# Designing a minibinder for an actinomycete Activator of Hsp90 ATPase 1 family protein

How does a small protein grip a surface that mixes exposed backbone, hydrophobic patches and charges of both signs? It must supply hydrogen-bond partners and cover nonpolar groups without stranding a charge. This is the problem posed by our target, an Activator of Hsp90 ATPase 1 family protein from Actinomycetes. All structures and binding outcomes here are computational predictions, not measurements.

Target sequence: MGHTDVGRAVIDAPPDEVFAALVDEQARTVWLPPAGMTGRFAWFDARPGGGYRMTLTYDDASTPGKSGANTDVVEVRFASVDRPRRIVEEAGFVSDDPDLSGTMAMTWSLEPVGGGTLVTITATDVPDGISTEDHLAAFASTLNNLDQYVTSRR

Starting binder: MPDKDRKIITEEEYERAEKIGRSWAERKARGEPIDEAELRREFQAVADEVAPDDPARAAALKALAEGMIKRL

Structure prediction before any mutation:
């Protein structure tokens, strides 16, 4: 039983520059973790059929994570990579919590707007263990990080 | 600049802008001329509702609107 969450931001860079940050391992390490977390890839391969495994660690060690201790561990497959407009990811948490089970689809869509890029994240089949409120807050944090990452490099 | 990093567009804001764009696209499809001044006032009203508290989000909404206008 899943739901759909959508986040949107305008990023002050052209789609090619934003897309480059979506497919770069070093960039993803910097911008992808939401505020209050740090992230580390066990592996990363942004080709179609590739994927990544990321451990997100809460800065506050007492915060219970979704994968045990103070961590969230996610595995992602890149179902499609259509430069510079779209990436479809199939994502799941590494967790024994049945409310976090299953695979959600994360679609990143990039559209040129007024000198920048409208980035839309559409997550479908989102597990019941992730509330829409929390998920949208995470999208907002991650999208702000992406904007800062891309615009600071200009 | 504390709020320049807040370029998030809420679903409600996006839907409001999208309805404006769709309404004008439908009018154009019926052969009506585009009243650019009225169209821009409608988009500006969406941005103006957030501008006092969140100027970066208002700017993001203006950029979104310009993209929609260009596609008309």
């Amino acid at each position: 039983m899943g739901h759909t969450d959508v986040g949107r931001a305008v990023i002050d860079a052209p789609p090619d520059e934003v897309f480059a940050a979506l497919v770069d391992e070093q960039a993803r390490t910097v911008w992808l973790p939401p505020a209050g977390m740090t992230g580390r890839f066990a592996w990363f391969d942004a080709r179609p059929g590739g994927g990544y495994r990321m451990t997100l660690t809460y800065d506050d060690a007492s915060t219970p994570g979704k994968s045990g201790a103070n961590t969230d561990v996610v595995e992602v497959r890149f179902a499609s990579v259509d430069r510079p407009r779209r990436i479809v990811e199939e994502a799941g948490f590494v967790s024994d919590d049945p409310d976090l089970s299953g695979t959600m689809a994360m679609t990143w869509s990039l559209e040129p707007v007024g000198g920048g890029t409208l980035v839309t994240i559409t997550a479908t089949d989102v597990p019941d263990g992730i509330s829409t409120e929390d998920h949208l807050a995470a999208f907002a944090s991650t999208l702000n990080n992406l904007d800062q990452y891309v615009t600071s490099r200009r | 600049m504390p709020d320049k990093d807040r370029k998030i567009i809420t679903e409600e804001e996006y839907e409001r802008a999208e309805k404006i764009g769709r309404s004008w696209a439908e009018r154009k499809a019926r052969g009506e001329p585009i009243d650019e001044a009225e169209l821009r006032r409608e988009f500006q009203a969406v941005a103006d509702e957030v501008a006092p508290d969140d100027p970066a989000r208002a700017a993001a909404l203006k950029a979104l609107a310009e993209g929609m206008i260009k596609r008309l």

Initially, binder loop residues Lys7 and Ile9 make backbone hydrogen bonds to target strand residues Val10 and Arg8, with binder helices 1 and 3 adding further contacts. Each design mutates the working design, the best binder so far.

## Design 1: Glu11His/Tyr14Trp

In helix 1, Glu11 forms a salt bridge with target Arg8, and Tyr14 rests against the same arginine. The calculation strongly disfavors replacing them. No reliable complex emerges, so any reason is tentative, but the mutations may disturb both charge pairing and packing around Arg8.

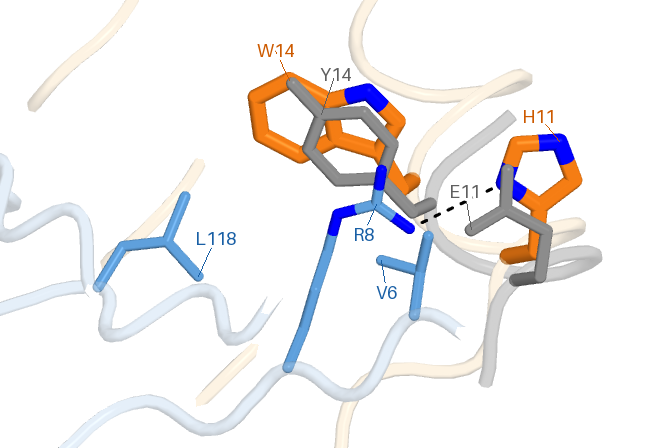
Glu11His and Tyr14Trp near target Val6, Arg8 and Leu118, with old side chains gray, new ones orange and target residues blue. Only one of the repeated predictions is pictured each time, with dashes for its possible hydrogen bonds; the discussion ignores those that don't recur across predictions.

## Design 2: Tyr14Trp/Ala63Tyr

Tyr14 flanks target Arg8, while Ala63 in helix 3 shares a backbone hydrogen bond with target Gly114. Enlarging both is predicted to diminish binding greatly. The binder cannot be placed with confidence, perhaps because the rings crowd the interface.

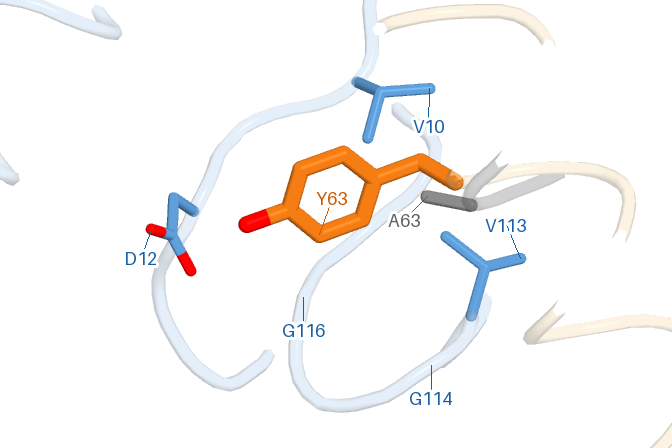
Ala63Tyr beside target Val10, Asp12, Val113 and Gly114.

## Design 3: Lys7Met/Tyr14Leu/Gly67Ile

Lys7 makes salt bridges to target Asp12 and Asp147, Tyr14 meets target Arg8, and Gly67 in helix 3 grazes target Val113 and Gly114. This set is heavily disfavored and yields no trustworthy structure. Methionine cannot pair with the acids, which is one plausible cost.

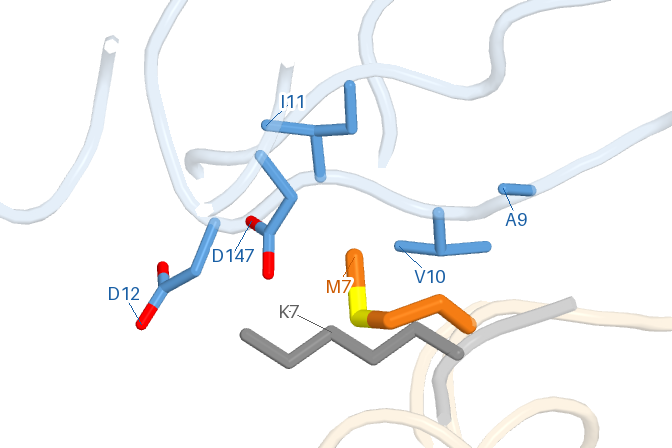
Lys7Met near target Val10, Asp12 and Asp147.

## Design 4: Lys7Val/Ile9Phe

Both original residues hydrogen-bond to the target strand, and Ile9 also lies against target Val10. Predicted binding drops sharply, and the binder's placement becomes uncertain. Lost charge or added bulk could unsettle the loop.

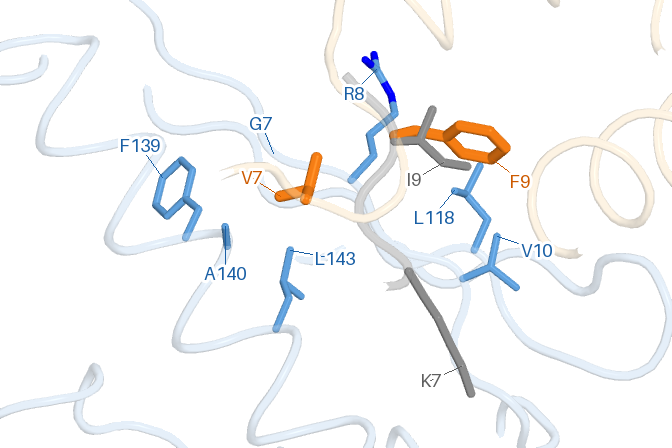
Lys7Val and Ile9Phe, laid onto the earlier design's pose, near target Arg8, Val10 and Leu118.

## Design 5: Asp5Asn/Arg6Ser/Glu11Gln

In the binder loop, Asp5 sits near the like-charged target Asp147, and Arg6 brushes target Asn144. Glu11 pairs with target Arg8. Neutralizing all three is predicted to boost binding, and this becomes the working design.

Gln11 hydrogen-bonds to Arg8, Ser6 still brushes Asn144, and Asn5 has no consistent partner. Relief of repulsion at position 5 may contribute, though the three effects cannot be separated.

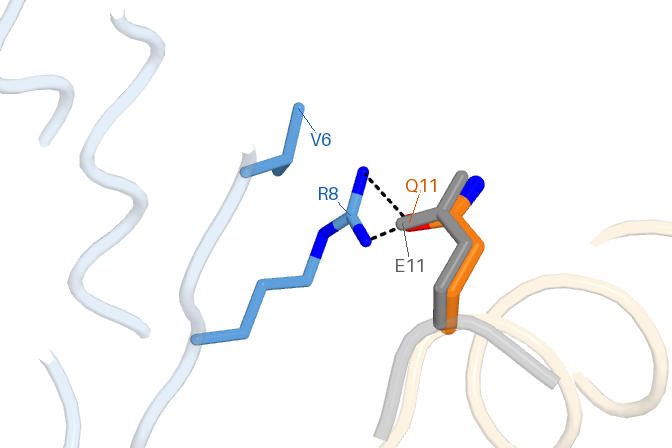
Glu11Gln beside target Val6 and Arg8.

## Design 6: Ala58Lys/Met68Phe

Neither Ala58 nor Met68, both in helix 3, maintains contact with the target. The calculation favors the pair of mutations, and both are carried forward.

The new residues also lack steady target contacts, but packing is gained elsewhere: binder Ile9, Ala63 and Leu64 meet target Val10, Val113 and Leu118, respectively. The effect may be indirect, through the seating of helix 3.

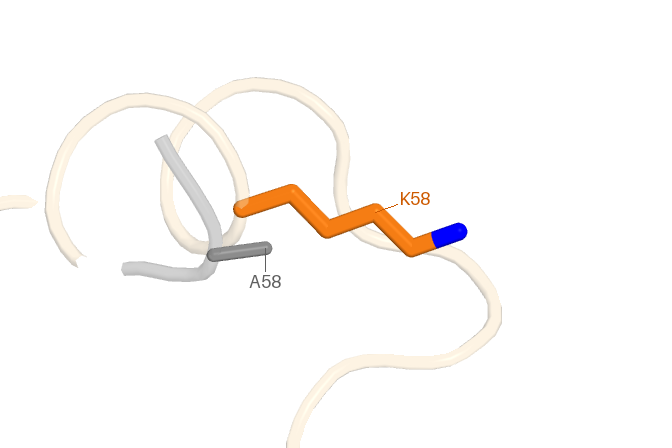
Ala58Lys, with no target residue near enough to draw.

## Design 7: Ala63Leu/Gly67Glu

Ala63 now touches target Val113 as well as bonding to Gly114, and Gly67 skims both. These mutations are predicted to diminish binding severely. Leu63 reaches target Val10 and Glu67 meets Val113, but binder Leu64 loses target Leu118. A charged side chain replacing glycine may push the helix out of position.

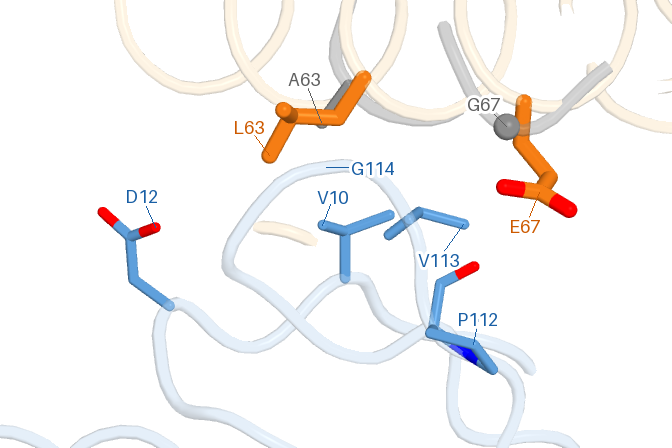
Ala63Leu and Gly67Glu near target Val10, Val113 and Gly114.

## Design 8: Tyr14Trp/Ala63Tyr

This pair returns in the updated working design, where Tyr14 contacts target Arg8 and Leu118, and Ala63 contacts target Val113 and Gly114. Again it is strongly disfavored.

Trp14 keeps the same partners, while Tyr63 spreads over target Val10, Asp12, Val113 and Gly114 and hydrogen-bonds to Asp12. The backbone bond to Gly114 disappears, suggesting that extra contacts come at the expense of fit.

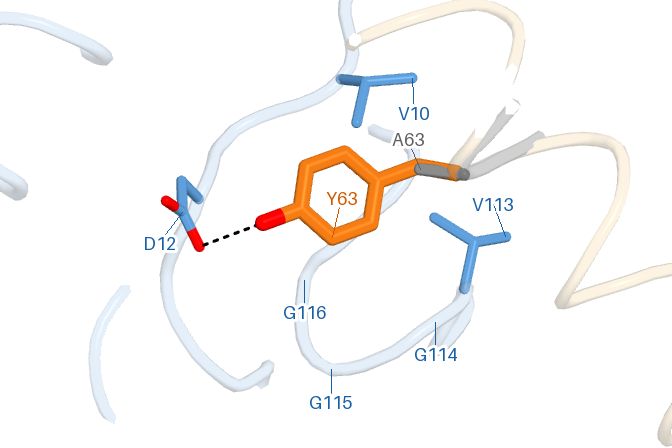
Ala63Tyr with target Val10, Asp12 and Val113 through Gly116.

## Design 9: Asn5Lys/Lys7Arg/Ile9Trp

In the working design, Asn5 hydrogen-bonds to target Asn144, Lys7 pairs with target Asp12 and Asp147, and Ile9 covers target Val10. The calculation predicts a large loss of binding and finds no dependable arrangement. Arginine preserves the charge at position 7, so side-chain shape or the change at position 5 may be responsible.

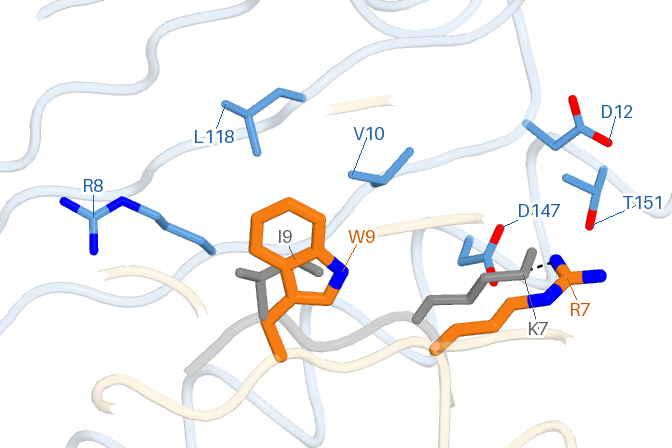
Lys7Arg and Ile9Trp near target Arg8, Val10, Asp12 and Asp147.

## Design 10: Asn5Thr/Gln11Val

Asn5 and Gln11 hydrogen-bond to target Asn144 and Arg8, respectively. Exchanging these amides for branched residues is heavily disfavored. Both bonds give way to glancing contacts, while binder Ile8 loses Asn144 and Ala63 loses target Val113. The polar links probably help hold neighboring packing in place.

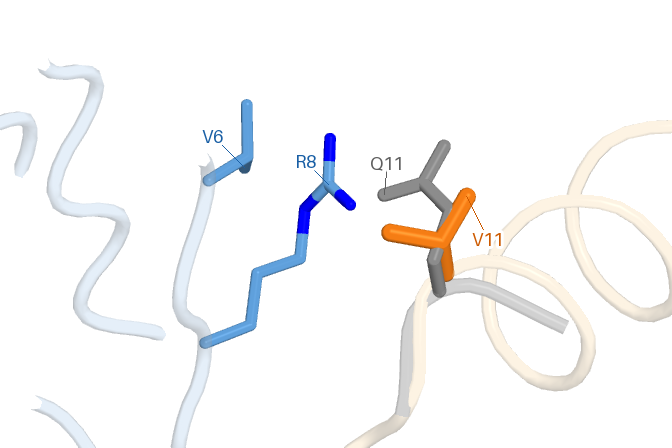
Gln11Val beside target Val6 and Arg8.

## Design 11: Ala60Val/Ala63Tyr/Arg71Gln

Along helix 3, Ala60 touches target Val10, Ala63 meets target Val113 and Gly114, and Arg71 forms a salt bridge with target Glu111. Computed binding falls steeply. Val60 retains Val10, but Tyr63 trades the Gly114 hydrogen bond for one to target Asp12, and Gln71 scarcely reaches Glu111. Either lost link could matter.

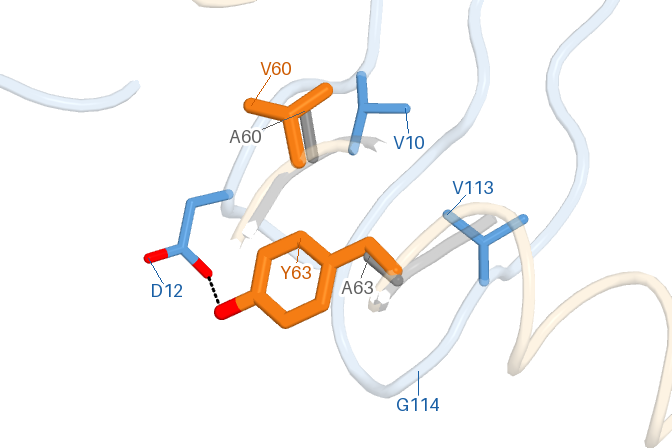
Ala63Tyr and Ala60Val near target Val10, Asp12, Val113 and Gly114.

## Design 12: Ile8Tyr/Tyr14Glu

Ile8 nestles against Ala140, Leu143 and Asn144 on a target helix, while Tyr14 covers target Arg8 and Leu118. The calculation strongly disfavors these mutations and leaves the complex unresolved. Tyrosine may fit the helical patch poorly, and glutamate lacks the broad surface of a ring.

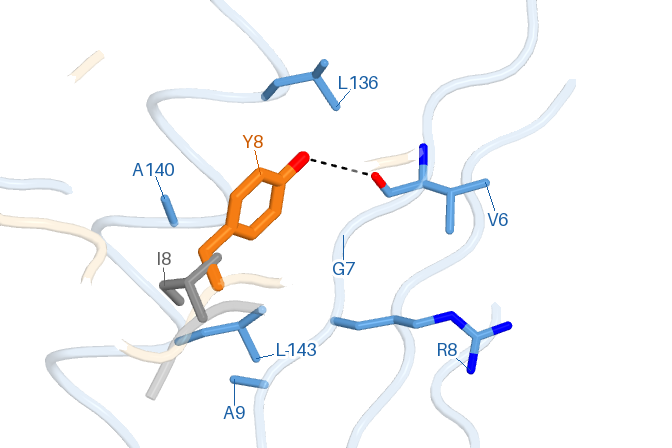
Ile8Tyr near target Ala9, Leu136, Ala140 and Leu143.

## Design 13: Ile9Val/Ala63Leu/Glu66Met

Ile9 contacts target Arg8 and Val10, Ala63 meets target Val113 and Gly114, and Glu66 in helix 3 grazes Gly114. Predicted binding is essentially unchanged, so the working design stays.

Val9 keeps its backbone bond but loses Val10. Leu63 touches Val10, Val113 and Gly114, and Met66 rests on Gly114. Gains along the helix may offset the loss in the loop.

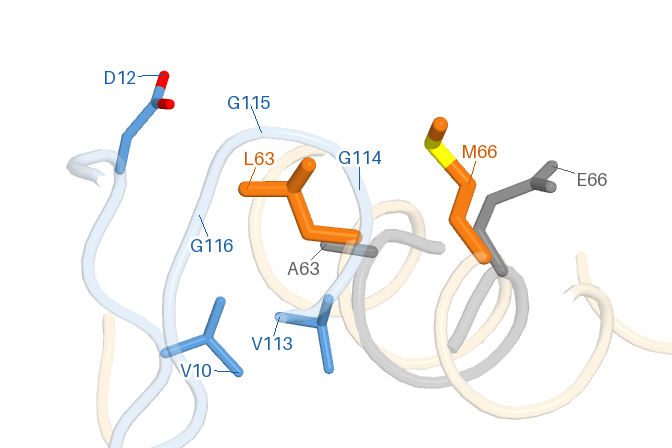
Ala63Leu and Glu66Met near target Val10, Val113 and Gly114.

## Design 14: Ala63Trp/Leu64Met

Ala63 adjoins target Val113 and Gly114, and its neighbor Leu64 contacts target Leu118. The pair is predicted to diminish binding greatly. Trp63 spans target Val10, Asp12 and Gly114 through Gly116 without the backbone bond, while Met64 makes only faint contacts. The large ring may prop the helix away.

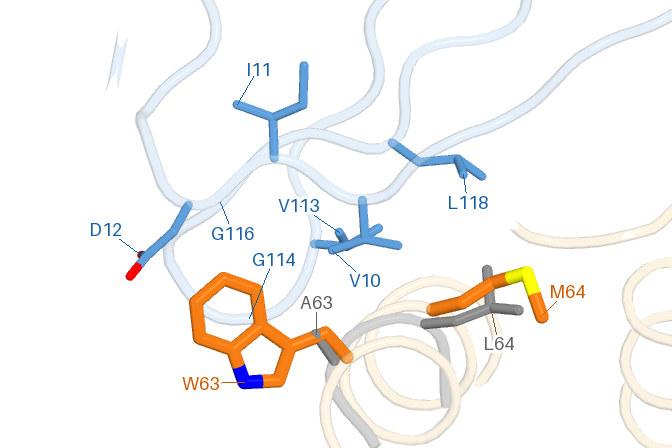
Ala63Trp and Leu64Met near target Val10, Asp12, Gly114 and Leu118.

## Design 15: Leu39Val/Ala63Leu

Leu39 in helix 2 has no lasting target contact, whereas Ala63 sits against target Val113 and Gly114. This combination is favored and becomes the working design.

Leu63 gives up the Gly114 bond but contacts target Val10, Asp12 and Val113, while Val39 gains no partner. Leucine plausibly bridges the two target valines without aromatic bulk, although an indirect contribution from Val39 remains possible.

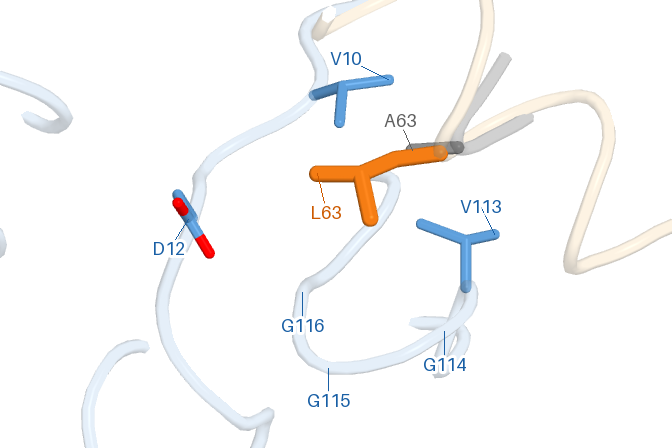
Ala63Leu beside target Val10, Asp12 and Val113.

## Design 16: Lys7Ile/Ala60Asp/Leu63Ser

Lys7 bonds to target Val10 and Asp147, Ala60 lightly touches Val10, and Leu63 covers target Val10, Asp12 and Val113. The calculation weighs heavily against this set, giving no credible binding geometry. Removing a salt bridge and placing polar groups beside the valines are both likely costs.

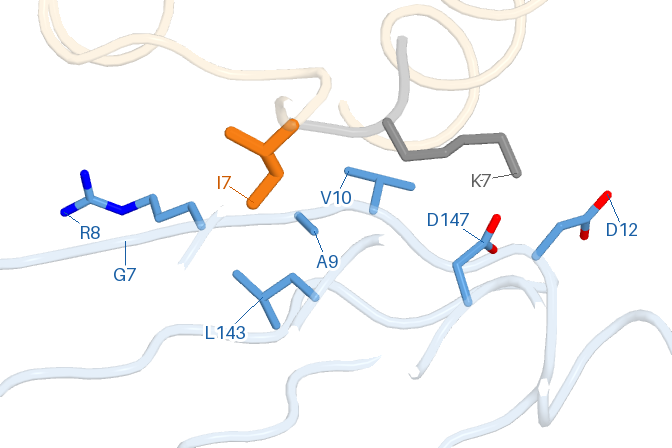
Lys7Ile, laid onto the earlier design's pose, near target Val10, Asp12 and Asp147.

## Design 17: Tyr14Trp/Ala60Val/Gly67Glu

Tyr14 leans on target Arg8, Ala60 grazes target Val10, and Gly67 skims target Pro112 through Gly114. Binding is predicted to diminish sharply.

Trp14 adds target Leu118, Val60 meets Val10, and Glu67 meets Val113 but approaches the like-charged target Glu111. Binder Asn5 and Ile8 lose target Asn144, and Leu63 loses Val10. Repulsion and crowding may together displace the binder.

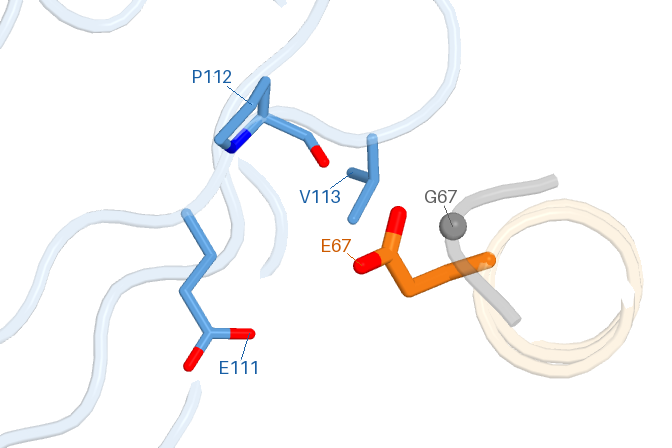
Gly67Glu beside target Glu111, Pro112 and Val113.

## The resulting binder

Design 15 is the best overall, and the calculation favors it greatly over the start. It carries Asp5Asn/Arg6Ser/Glu11Gln/Leu39Val/Ala58Lys/Ala63Leu/Met68Phe.

Final sequence: MPDKNSKIITQEEYERAEKIGRSWAERKARGEPIDEAEVRREFQAVADEVAPDDPARKAALKLLAEGFIKRL

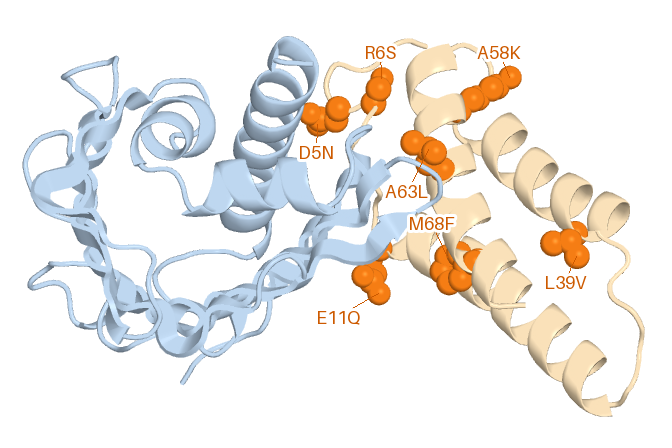
The final complex, with the target pale blue, the binder pale orange and side chains that differ from the start as orange spheres.

## What this target wants

Because the mutations come in groups, preferences at single positions are inferences. The predictions favor a binder loop whose backbone pairs with target Arg8 and Val10. Within it, Lys7 supplies a positive charge for target Asp147, Ile8 fits against the target helix, and Ile9 covers the strand. Neutral amides at binder positions 5 and 11 suit target Asn144 and Arg8, with Tyr14 alongside that arginine.

On helix 3, the predictions favor leucines at 63 and 64 for target Val10, Val113 and Leu118, glycine at 67, and Arg71 opposite target Glu111. Val39, Lys58 and Phe68 may help indirectly.

They disfavor combinations that replace Lys7, put aromatic rings at 8, 9 or 63, exchange Tyr14, or add bulk or negative charge at 67. Extra contacts appear most useful when the existing polar links and close packing largely survive.